Client: Which surface of the target does my binder cover? The target is a DUF4288 domain-containing protein from Chitinophagaceae, possibly a single domain of it, and the binder is a nanobody.

Target: MKWYLAKLVYRILCGDGAHTPQFDEQLRLISADDELHAFQKARLFGHKEQDNFLNAADKPVHWRFIDVSEVHELNSLNDGVEIYSRISEEENGEIYTKLTLMRASHLQENFLHTTMQLN

Starting nanobody: QVQLVESGGGLVQAGGSLRLSCTASGYTFTPRYMAWYRQAPGKERELVAAIIRGGIGTYADSVKGRFTISRDNTKNTVSLQMDSLKPEDTAVYYCNARGFDAEEDEIAAFWGQGTQVTVSS

In silico complex, binder last:
């Protein structure tokens, strides 16, 4: 048995219609014998976890499974090991950098606040 | 075990405001849908407002324009801002959450114990 990281992708369909299409991308831990087994097992999770219900305006909401888009083997859980990596292109790198720094600043503020309150 | 904890209920004059809050606890439970229901004495429980994880909120006609639902996905918290309250809004308000429970490997739904809102005339 080995461990894998699988990315499951759902489309969220809401009957209100007045919004940008939404997608739920989930990273899941899967134990399996090999990559094919992990992929097939992740697909079964994806299908099983679909859902449909009504919102407060009596309109349907669907969590519709699209498929598994990525499977990665996890070799070890050592301090500093790379679990997941994605390289992307951004039209405005300066904006991407500023947003990343803002997110980091928010994390730091939250963690320092919590630590000071608990210690 | 998944628990939903409501807060923010109380007594308020007509025309006033209250903010209800509900937090879902349980590290294996990922709520996709959170909602507020209410039940007045002698009436059936009714859905008041609901919000999905993607942030789209919907409302019953009786509260549209007066109530605002919001959620914080990082804390699994849903809030209901209730403005321009009327005596007919008096009820026990219940938090409801629906989503995947990884420990039980299933879609599940849970209810809070309720919080009383009383609007005096």
């Amino acid at each position: 048995m080995k461990w894998y990281l699988a990315k499951l992708v759902y489309r969220i369909l809401c009957g209100d219609g007045a919004h940008t299409p939404q997608f739920d991308e989930q990273l899941r831990l899967i134990s399996a014998d090999d990559e094919l087994h992990a992929f097939q097992k992740a697909r079964l999770f994806g299908h099983k976890e679909q859902d449909n219900f009504l919102n407060a305006a009596d309109k349907p909401v669907h969590w519709r499974f699209i498929d598994v888009s990525e499977v990665h083997e996890l070799n070890s859980l050592n301090d500093g090991v790379e679990i997941y990596s994605r390289i992307s292109e951004e039209e405005n790198g300066e904006i991407y950098t500023k947003l990343t720094l803002m997110r980091a600043s928010h994390l730091q503020e939250n963690f320092l606040h919590t630590t000071m309150q608990l210690n | 075990q998944v628990q939903l904890v409501e807060s923010g209920g109380g007594l308020v004059q007509a025309g006033g405001s209250l903010r209800l809050s509900c937090t879902a606890s349980g590290y294996t439970f990922t709520p996709r849908y959170m909602a507020w229901y209410r039940q007045a004495p002698g009436k059936e429980r009714e859905l008041v407002a609901a919000i999905i994880r993607g942030g789209i909120g919907t409302y019953a006609d009786s509260v549209k324009g007066r109530f605002t639902i919001s959620r914080d996905n990082t804390k699994n918290t849903v809030s209901l801002q209730m403005d321009s309250l009327k005596p007919e809004d008096t009820a026990v308000y219940y938090c409801n959450a629906r989503g995947f429970d990884a420990e039980e490997d299933e879609i599940a739904a849970f209810w809070g114990q309720g919080t009383q809102v009383t609007v005096s005339s």

Consultant: It covers a patch built largely from strands, with the target's aromatic F53 and W63 flanked by polar Q22 and acidic D51. A helix carrying K48 and E49 and a loop carrying A56 border it. Numbering is sequential along each chain, so it differs from standard antibody numbering. Nothing here is measured: the structures and all effects on binding are computed.

Client: Each round mutates the working design, the best so far, beginning with the starting nanobody. With I52->Y and I56->W, would the complex be more or less stable?

Consultant: Much less stable, by prediction. In CDR2, I52 rests against the target's F53, V61 and W63, and I56 against C14, H19 and Q22. The variant has no reliable binding position. Aromatic rings may crowd these spots, though neither mutation is tested alone.

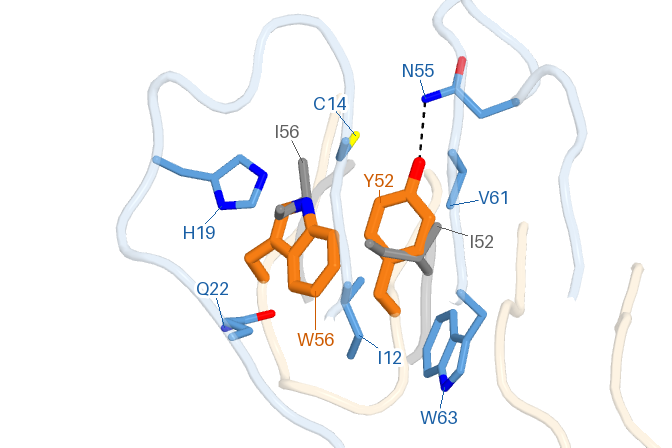
I52->Y and I56->W near target H19, Q22 and W63, with old side chains gray, new ones orange and target residues blue. Throughout, dashed lines are the polar contacts of just the one model drawn; the text goes by what most predictions agree on, which may be fewer bonds.

Client: How does a variant with R32->M, R98->M and F100->R bind compared with the working design?

Consultant: Far more weakly, the prediction says, with no dependable placement. R32 in CDR1 hydrogen-bonds to the backbone of target E49 and leans on W63. In CDR3, R98 forms a salt bridge with target D51 and touches F53, while F100 meets E49. Methionine keeps a long chain but cannot supply either arginine's polar interaction.

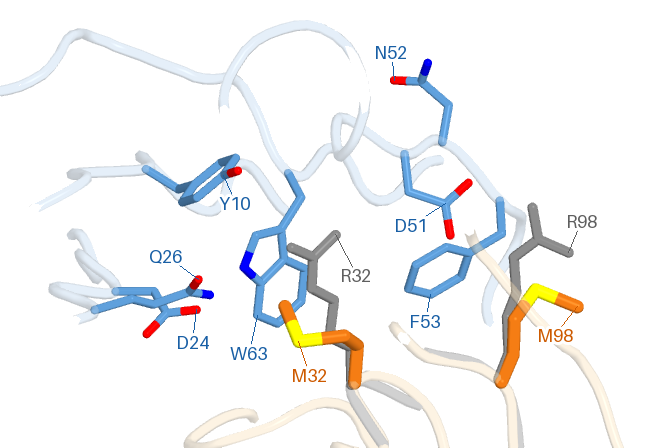
R32->M and R98->M overlaid on the earlier pose, near target D51, F53 and W63.

Client: Could R32->V, T58->V and R98->Y cost the binder some grip?

Consultant: Yes, the predicted grip loosens greatly, and the docking is uncertain. Both arginines go again. T58 in CDR2 lies along target N55, A56 and A57 and hydrogen-bonds to the A56 backbone; valine has its shape but lacks its hydroxyl. Any of these losses could matter.

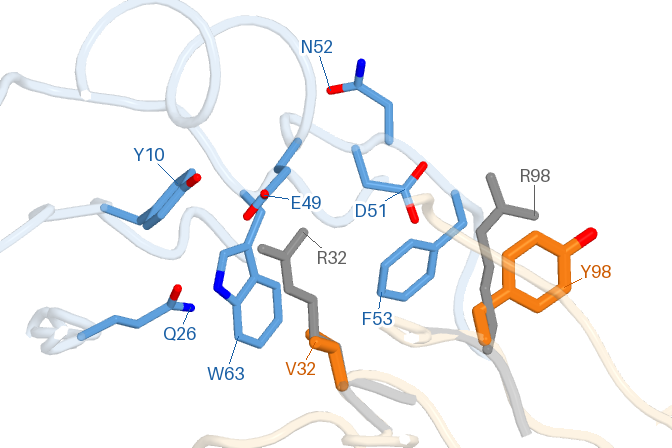
R98->Y and R32->V overlaid on the earlier pose, near target E49, D51 and W63.

Client: Verdict on Y33->T, G54->L and D105->N?

Consultant: Strongly detrimental in the prediction, with no trustworthy pose. Y33 in CDR1 touches target F53, G54 in CDR2 hydrogen-bonds through its backbone to Q22, and D105 in CDR3 forms a salt bridge with K48. Removing a ring, enlarging a glycine and neutralizing a charge together leaves the cause open.

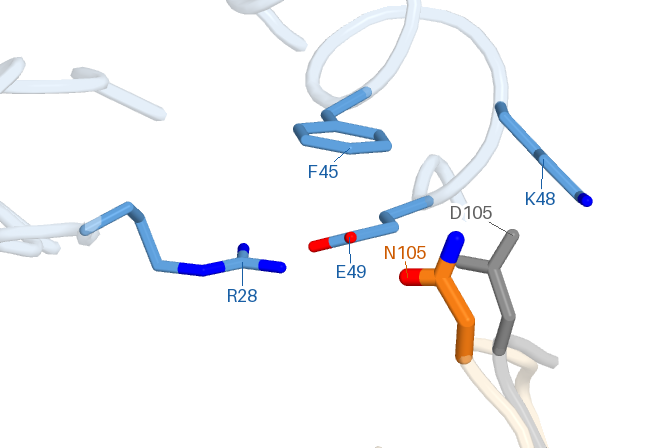
D105->N overlaid on the earlier pose, near target F45, K48 and E49.

Client: Is I56->V with F100->L better, worse or a tie?

Consultant: A predicted tie, so the working design stands. The shorter V56 stops making steady contact, while L100 still meets target E49. Binder I52 and R53 lose V61 and W63 respectively, but Y33 gains a hydrogen bond to the target's L54 backbone, D105 reaches F45 and I107 reaches E49. These changes may offset each other.

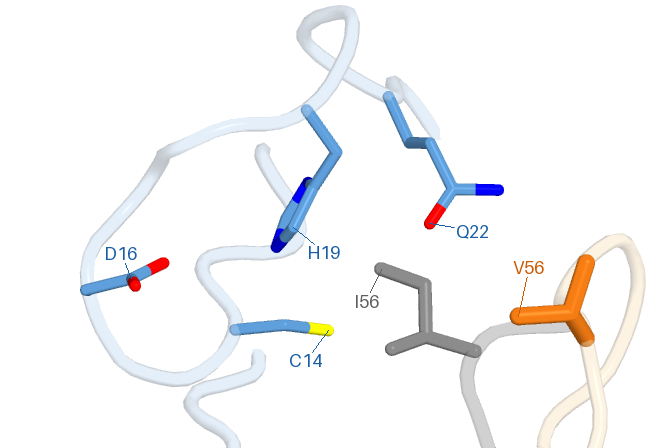
I56->V near target C14, H19 and Q22.

Client: Would Y33->N, A50->S and T58->S make the complex more or less stable?

Consultant: More stable, as modelled, and this becomes the working design. In CDR2, A50 only grazes target A56, whereas S50 hydrogen-bonds to its backbone. S58 gives up threonine's bond to that backbone and its A57 contact, but bonds to N55. N33 still touches target F53, and I52 loses V61. Small hydroxyls seem to suit this polar edge, though the credit belongs to the set.

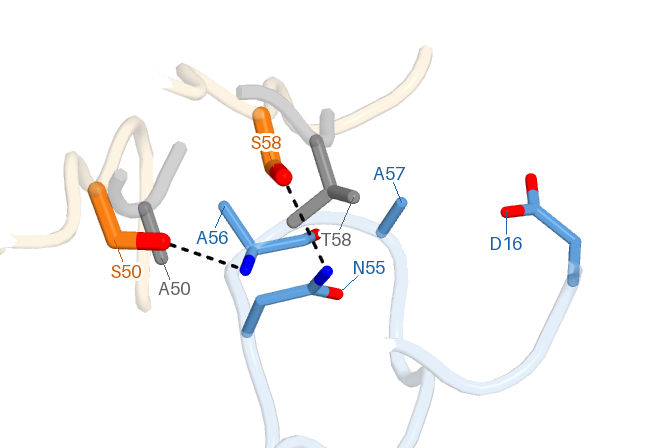
T58->S and A50->S near target N55, A56 and A57.

Client: Describe binding with I56->N, R98->K and I107->G.

Consultant: It is predicted to be far weaker, and the binder shifts. N56 lets go of target H19 and Q22. K98 pairs with D24 and touches W63, leaving arginine's partners D51 and F53. In CDR3, I107 lies against target D51, whereas G107 bonds through its backbone to Q22. Binder R53 loses W63, and D105 its salt bridge with K48. The new contacts apparently cannot replace the old arrangement.

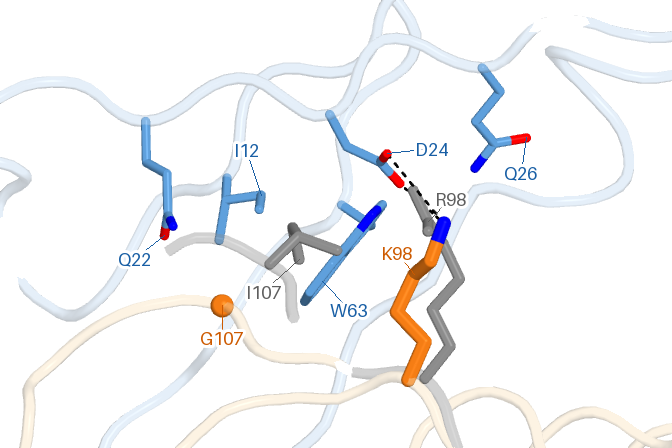
R98->K and I107->G with the old binder overlaid on the new pose, near target Q22, D24 and W63.

Client: Might N33->Y and G54->F loosen the grip?

Consultant: Yes, sharply, by prediction. Y33 keeps target F53 and bonds to the L54 backbone, but F54 loses glycine's hydrogen bond to Q22 and finds no steady partner. Binder I56 also loses Q22, and R53 trades W63 for a salt bridge with D24. Since the starting design accommodates Y33, the bulky F54 is the likelier culprit.

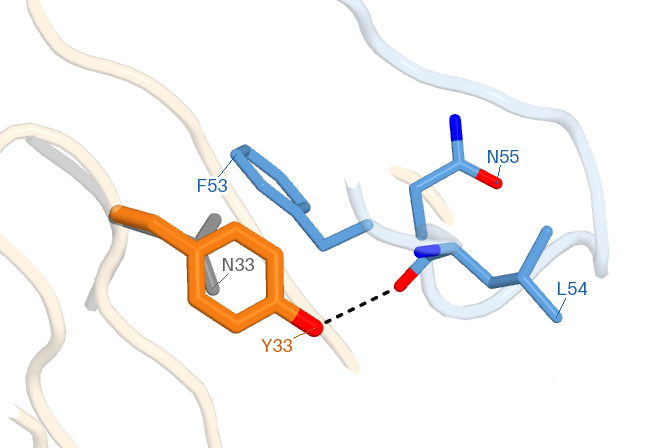
N33->Y near target F53, L54 and N55.

Client: What is the verdict on I56->M and R98->Y?

Consultant: Heavily detrimental, as computed, with no reliable docking. Flexible methionine replaces the branched side chain beside target H19 and Q22. Tyrosine might lie against target F53, but has no positive charge for D51, which is a plausible cause.

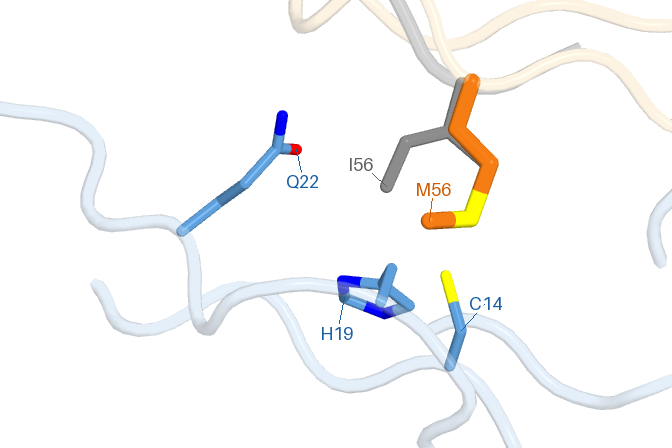
I56->M overlaid on the earlier pose, near target C14, H19 and Q22.

Client: Tag N33->W with F100->H: better, worse or tie?

Consultant: Worse, in the prediction. W33 extends asparagine's contact with target F53 to L54 and N55, and H100 keeps E49 while hydrogen-bonding to it and to R28. Binder R98, however, loses F53. The added contacts do not explain the decline; perhaps tryptophan disturbs that arginine.

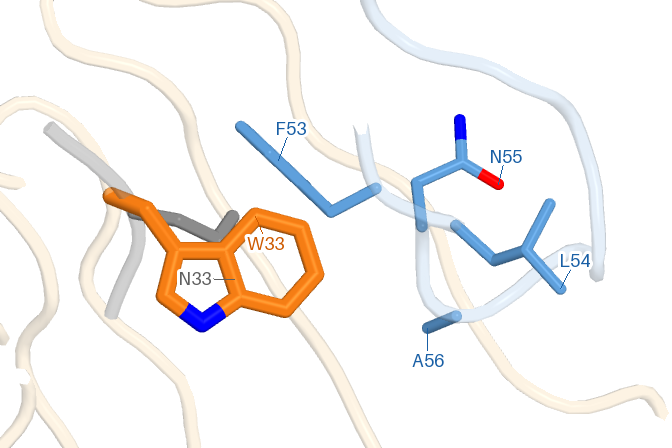
N33->W near target F53, L54 and N55.

Client: With I52->E, I56->V and S58->R, is the complex more or less stable?

Consultant: Its predicted stability falls steeply, and its geometry is uncertain. Glutamate puts a charge where I52 meets the target's F53 and W63 rings, and arginine is far larger than the serine bonded to N55. V56 appears in an earlier tie, so I suspect the other two.

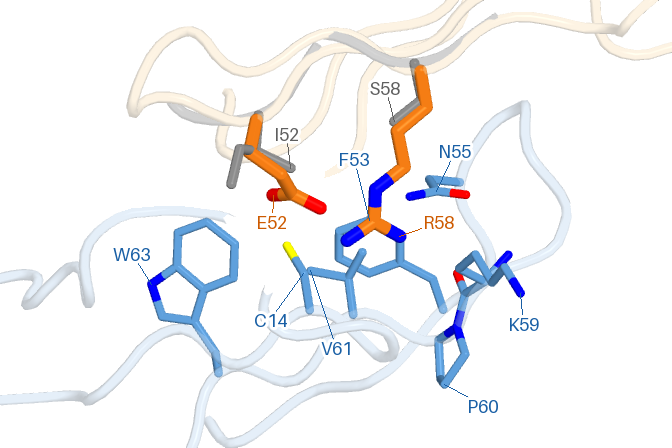
I52->E and S58->R overlaid on the earlier pose, near target F53, N55 and W63.

Client: How does binding compare with R32->W, R98->Y and F100->Y?

Consultant: It is expected to be much weaker, with no credible placement. Position 100 gains only a hydroxyl near target E49, but rigid rings replace the arginines that bond to the E49 backbone and D51. Aromatic bulk seems a poor substitute for their reach and charge.

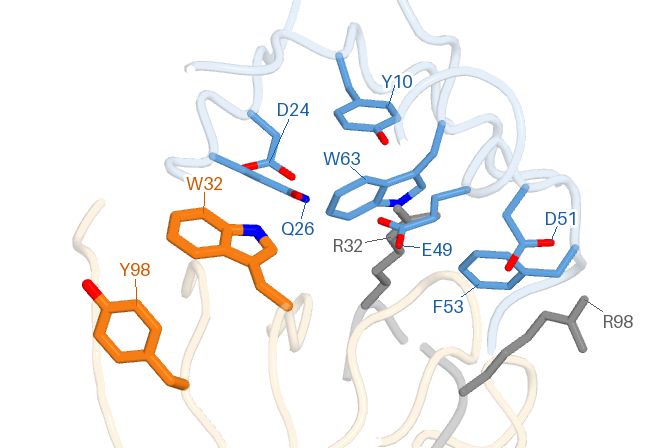
R32->W and R98->Y near target E49, D51 and W63.

Client: Could R53->K and F100->E cost any grip?

Consultant: No, the predicted grip tightens, and this becomes the working design. K53 in CDR2 keeps arginine's contact with target W63 and adds a salt bridge with D24. E100 still touches E49 and hydrogen-bonds to Q26. Binder F29 also gains target R28, and D105 gains F45. E100 sits near the like charges of D24 and E49, which the new interactions may outweigh; neither mutation is isolated.

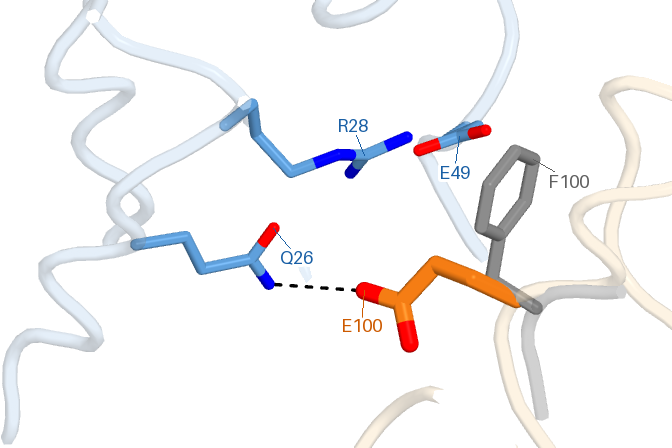
F100->E near target Q26, R28 and E49.

Client: Your verdict on K53->R and R98->K?

Consultant: Severely detrimental by prediction, and the pose is unreliable. Both keep their charge, but K53 serves target D24 and W63, and R98 serves D51 and F53. Earlier working designs accommodate R53, which points toward K98. Lysine lacks arginine's flat, multiply bonding tip, so charge alone may be insufficient there.

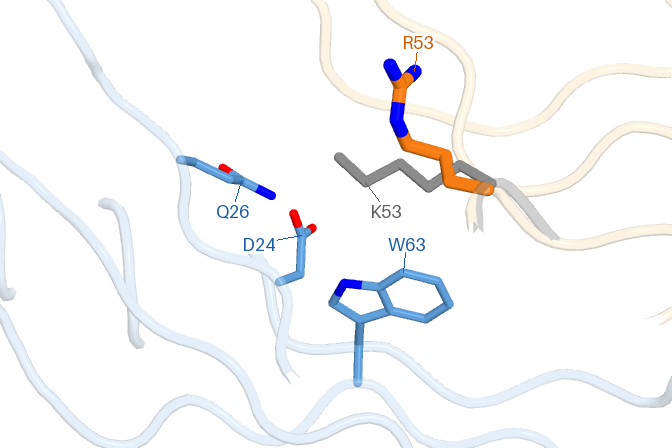
K53->R overlaid on the earlier pose, near target D24, Q26 and W63.

Client: Better, worse or tie for R32->Y and S50->M?

Consultant: Far worse, as modelled, with no dependable docking. Tyrosine may not reproduce R32's bond to the target's E49 backbone, and methionine lacks the hydroxyl that suits S50's bond to the A56 backbone. Either could be responsible.

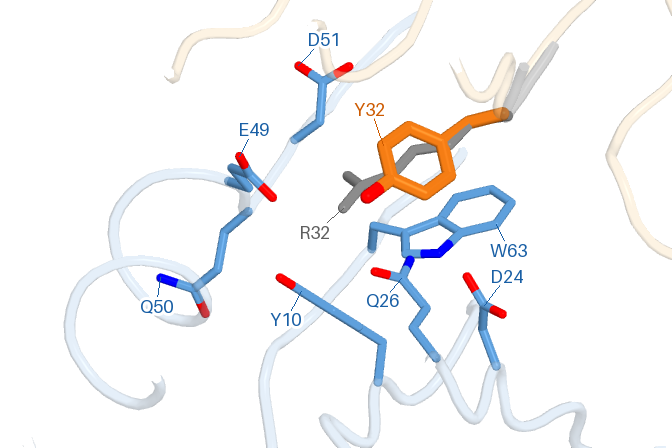
R32->Y overlaid on the earlier pose, near target E49, D51 and W63.

Client: Would G54->L and I56->K leave the complex more or less stable?

Consultant: Much less stable, the prediction says. L54 touches target I12 and Q22 but loses glycine's backbone hydrogen bond. K56 only brushes C14, D16 and Q22, whereas isoleucine nestles against C14, H19 and Q22. Binder S50 loses its bond to A56, K53 its contact with D24, and F29 its contact with R28. R32 gains a bond to target Y10 but nears the positive R28. The mutations seem to unseat CDR2.

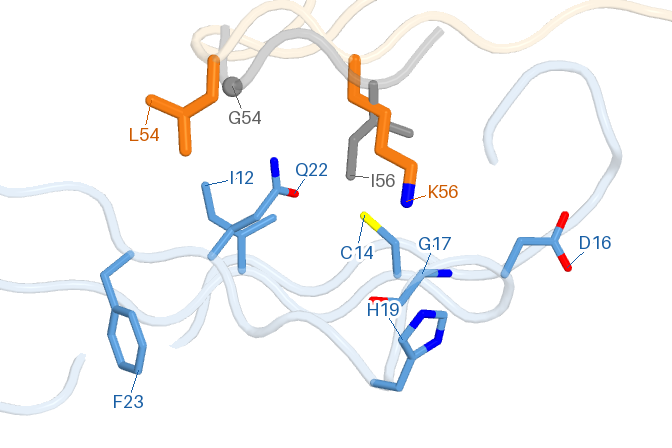
I56->K and G54->L near target I12, C14, H19 and Q22.

Client: Describe binding with R32->V and S58->G.

Consultant: Far weaker in the prediction, without a settled position. Valine is short and nonpolar where R32 spans the target's W63 and E49 backbone, and glycine removes the hydroxyl beside N55. Both mutations strip away a hydrogen-bonding side chain.

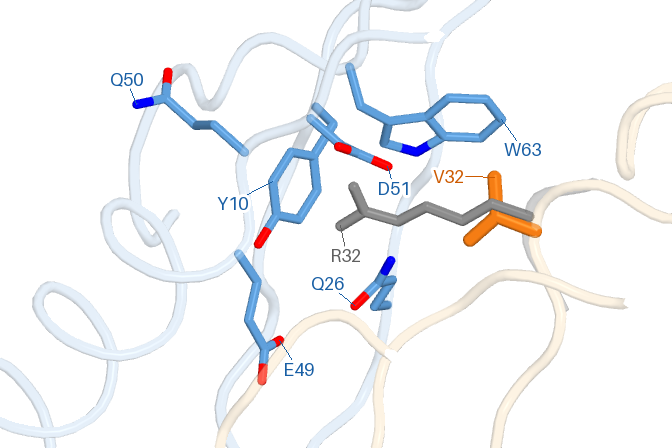
R32->V overlaid on the earlier pose, near target E49 and W63.

Client: Could G54->S, S58->E and R98->K weaken the grip?

Consultant: Yes, the predicted grip loosens greatly, and the placement is doubtful. Serine may restrict the glycine backbone that bonds to target Q22, glutamate adds length and charge beside N55, and lysine again replaces the arginine at D51. Their effects cannot be separated.

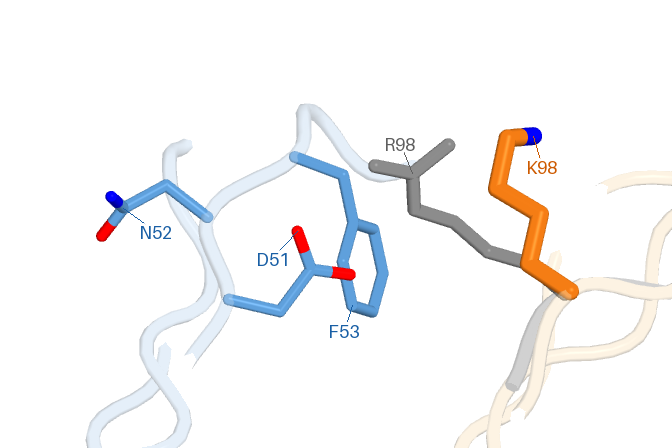
R98->K overlaid on the earlier pose, near target D51, N52 and F53.

Client: Which design is best overall?

Consultant: The one carrying Y33->N, A50->S, T58->S, R53->K and F100->E. It is predicted to bind far better than the start, with a confidently modelled interface.

Final nanobody: QVQLVESGGGLVQAGGSLRLSCTASGYTFTPRNMAWYRQAPGKERELVASIIKGGIGSYADSVKGRFTISRDNTKNTVSLQMDSLKPEDTAVYYCNARGEDAEEDEIAAFWGQGTQVTVSS

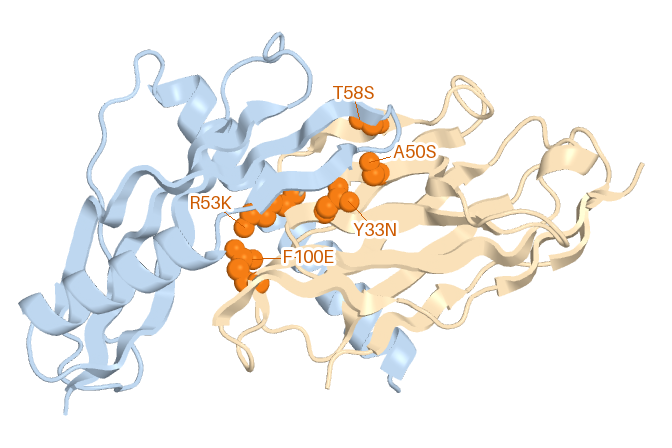
The whole final complex, with the target pale blue, the binder pale orange and side chains that differ from the start as orange spheres.

Client: So what does this target want from a binder?

Consultant: The predictions favor R32 against the target's E49 backbone and W63, R98 against D51 and F53, and aliphatic I52 against F53 and W63. They favor glycine at binder position 54, bonding to Q22, and isoleucine at 56, although valine ties in one pairing.

Around that core, they favor small hydroxyls at binder positions 50 and 58 for the target's N55 and A56, a compact N33 beside F53, K53 for D24, and E100 for Q26.

They argue against replacing R32 or R98, even with lysine at 98, against enlarging G54, and against bulk or charge at 52, 56 and 58. Because every round combines mutations, each of these preferences is an inference.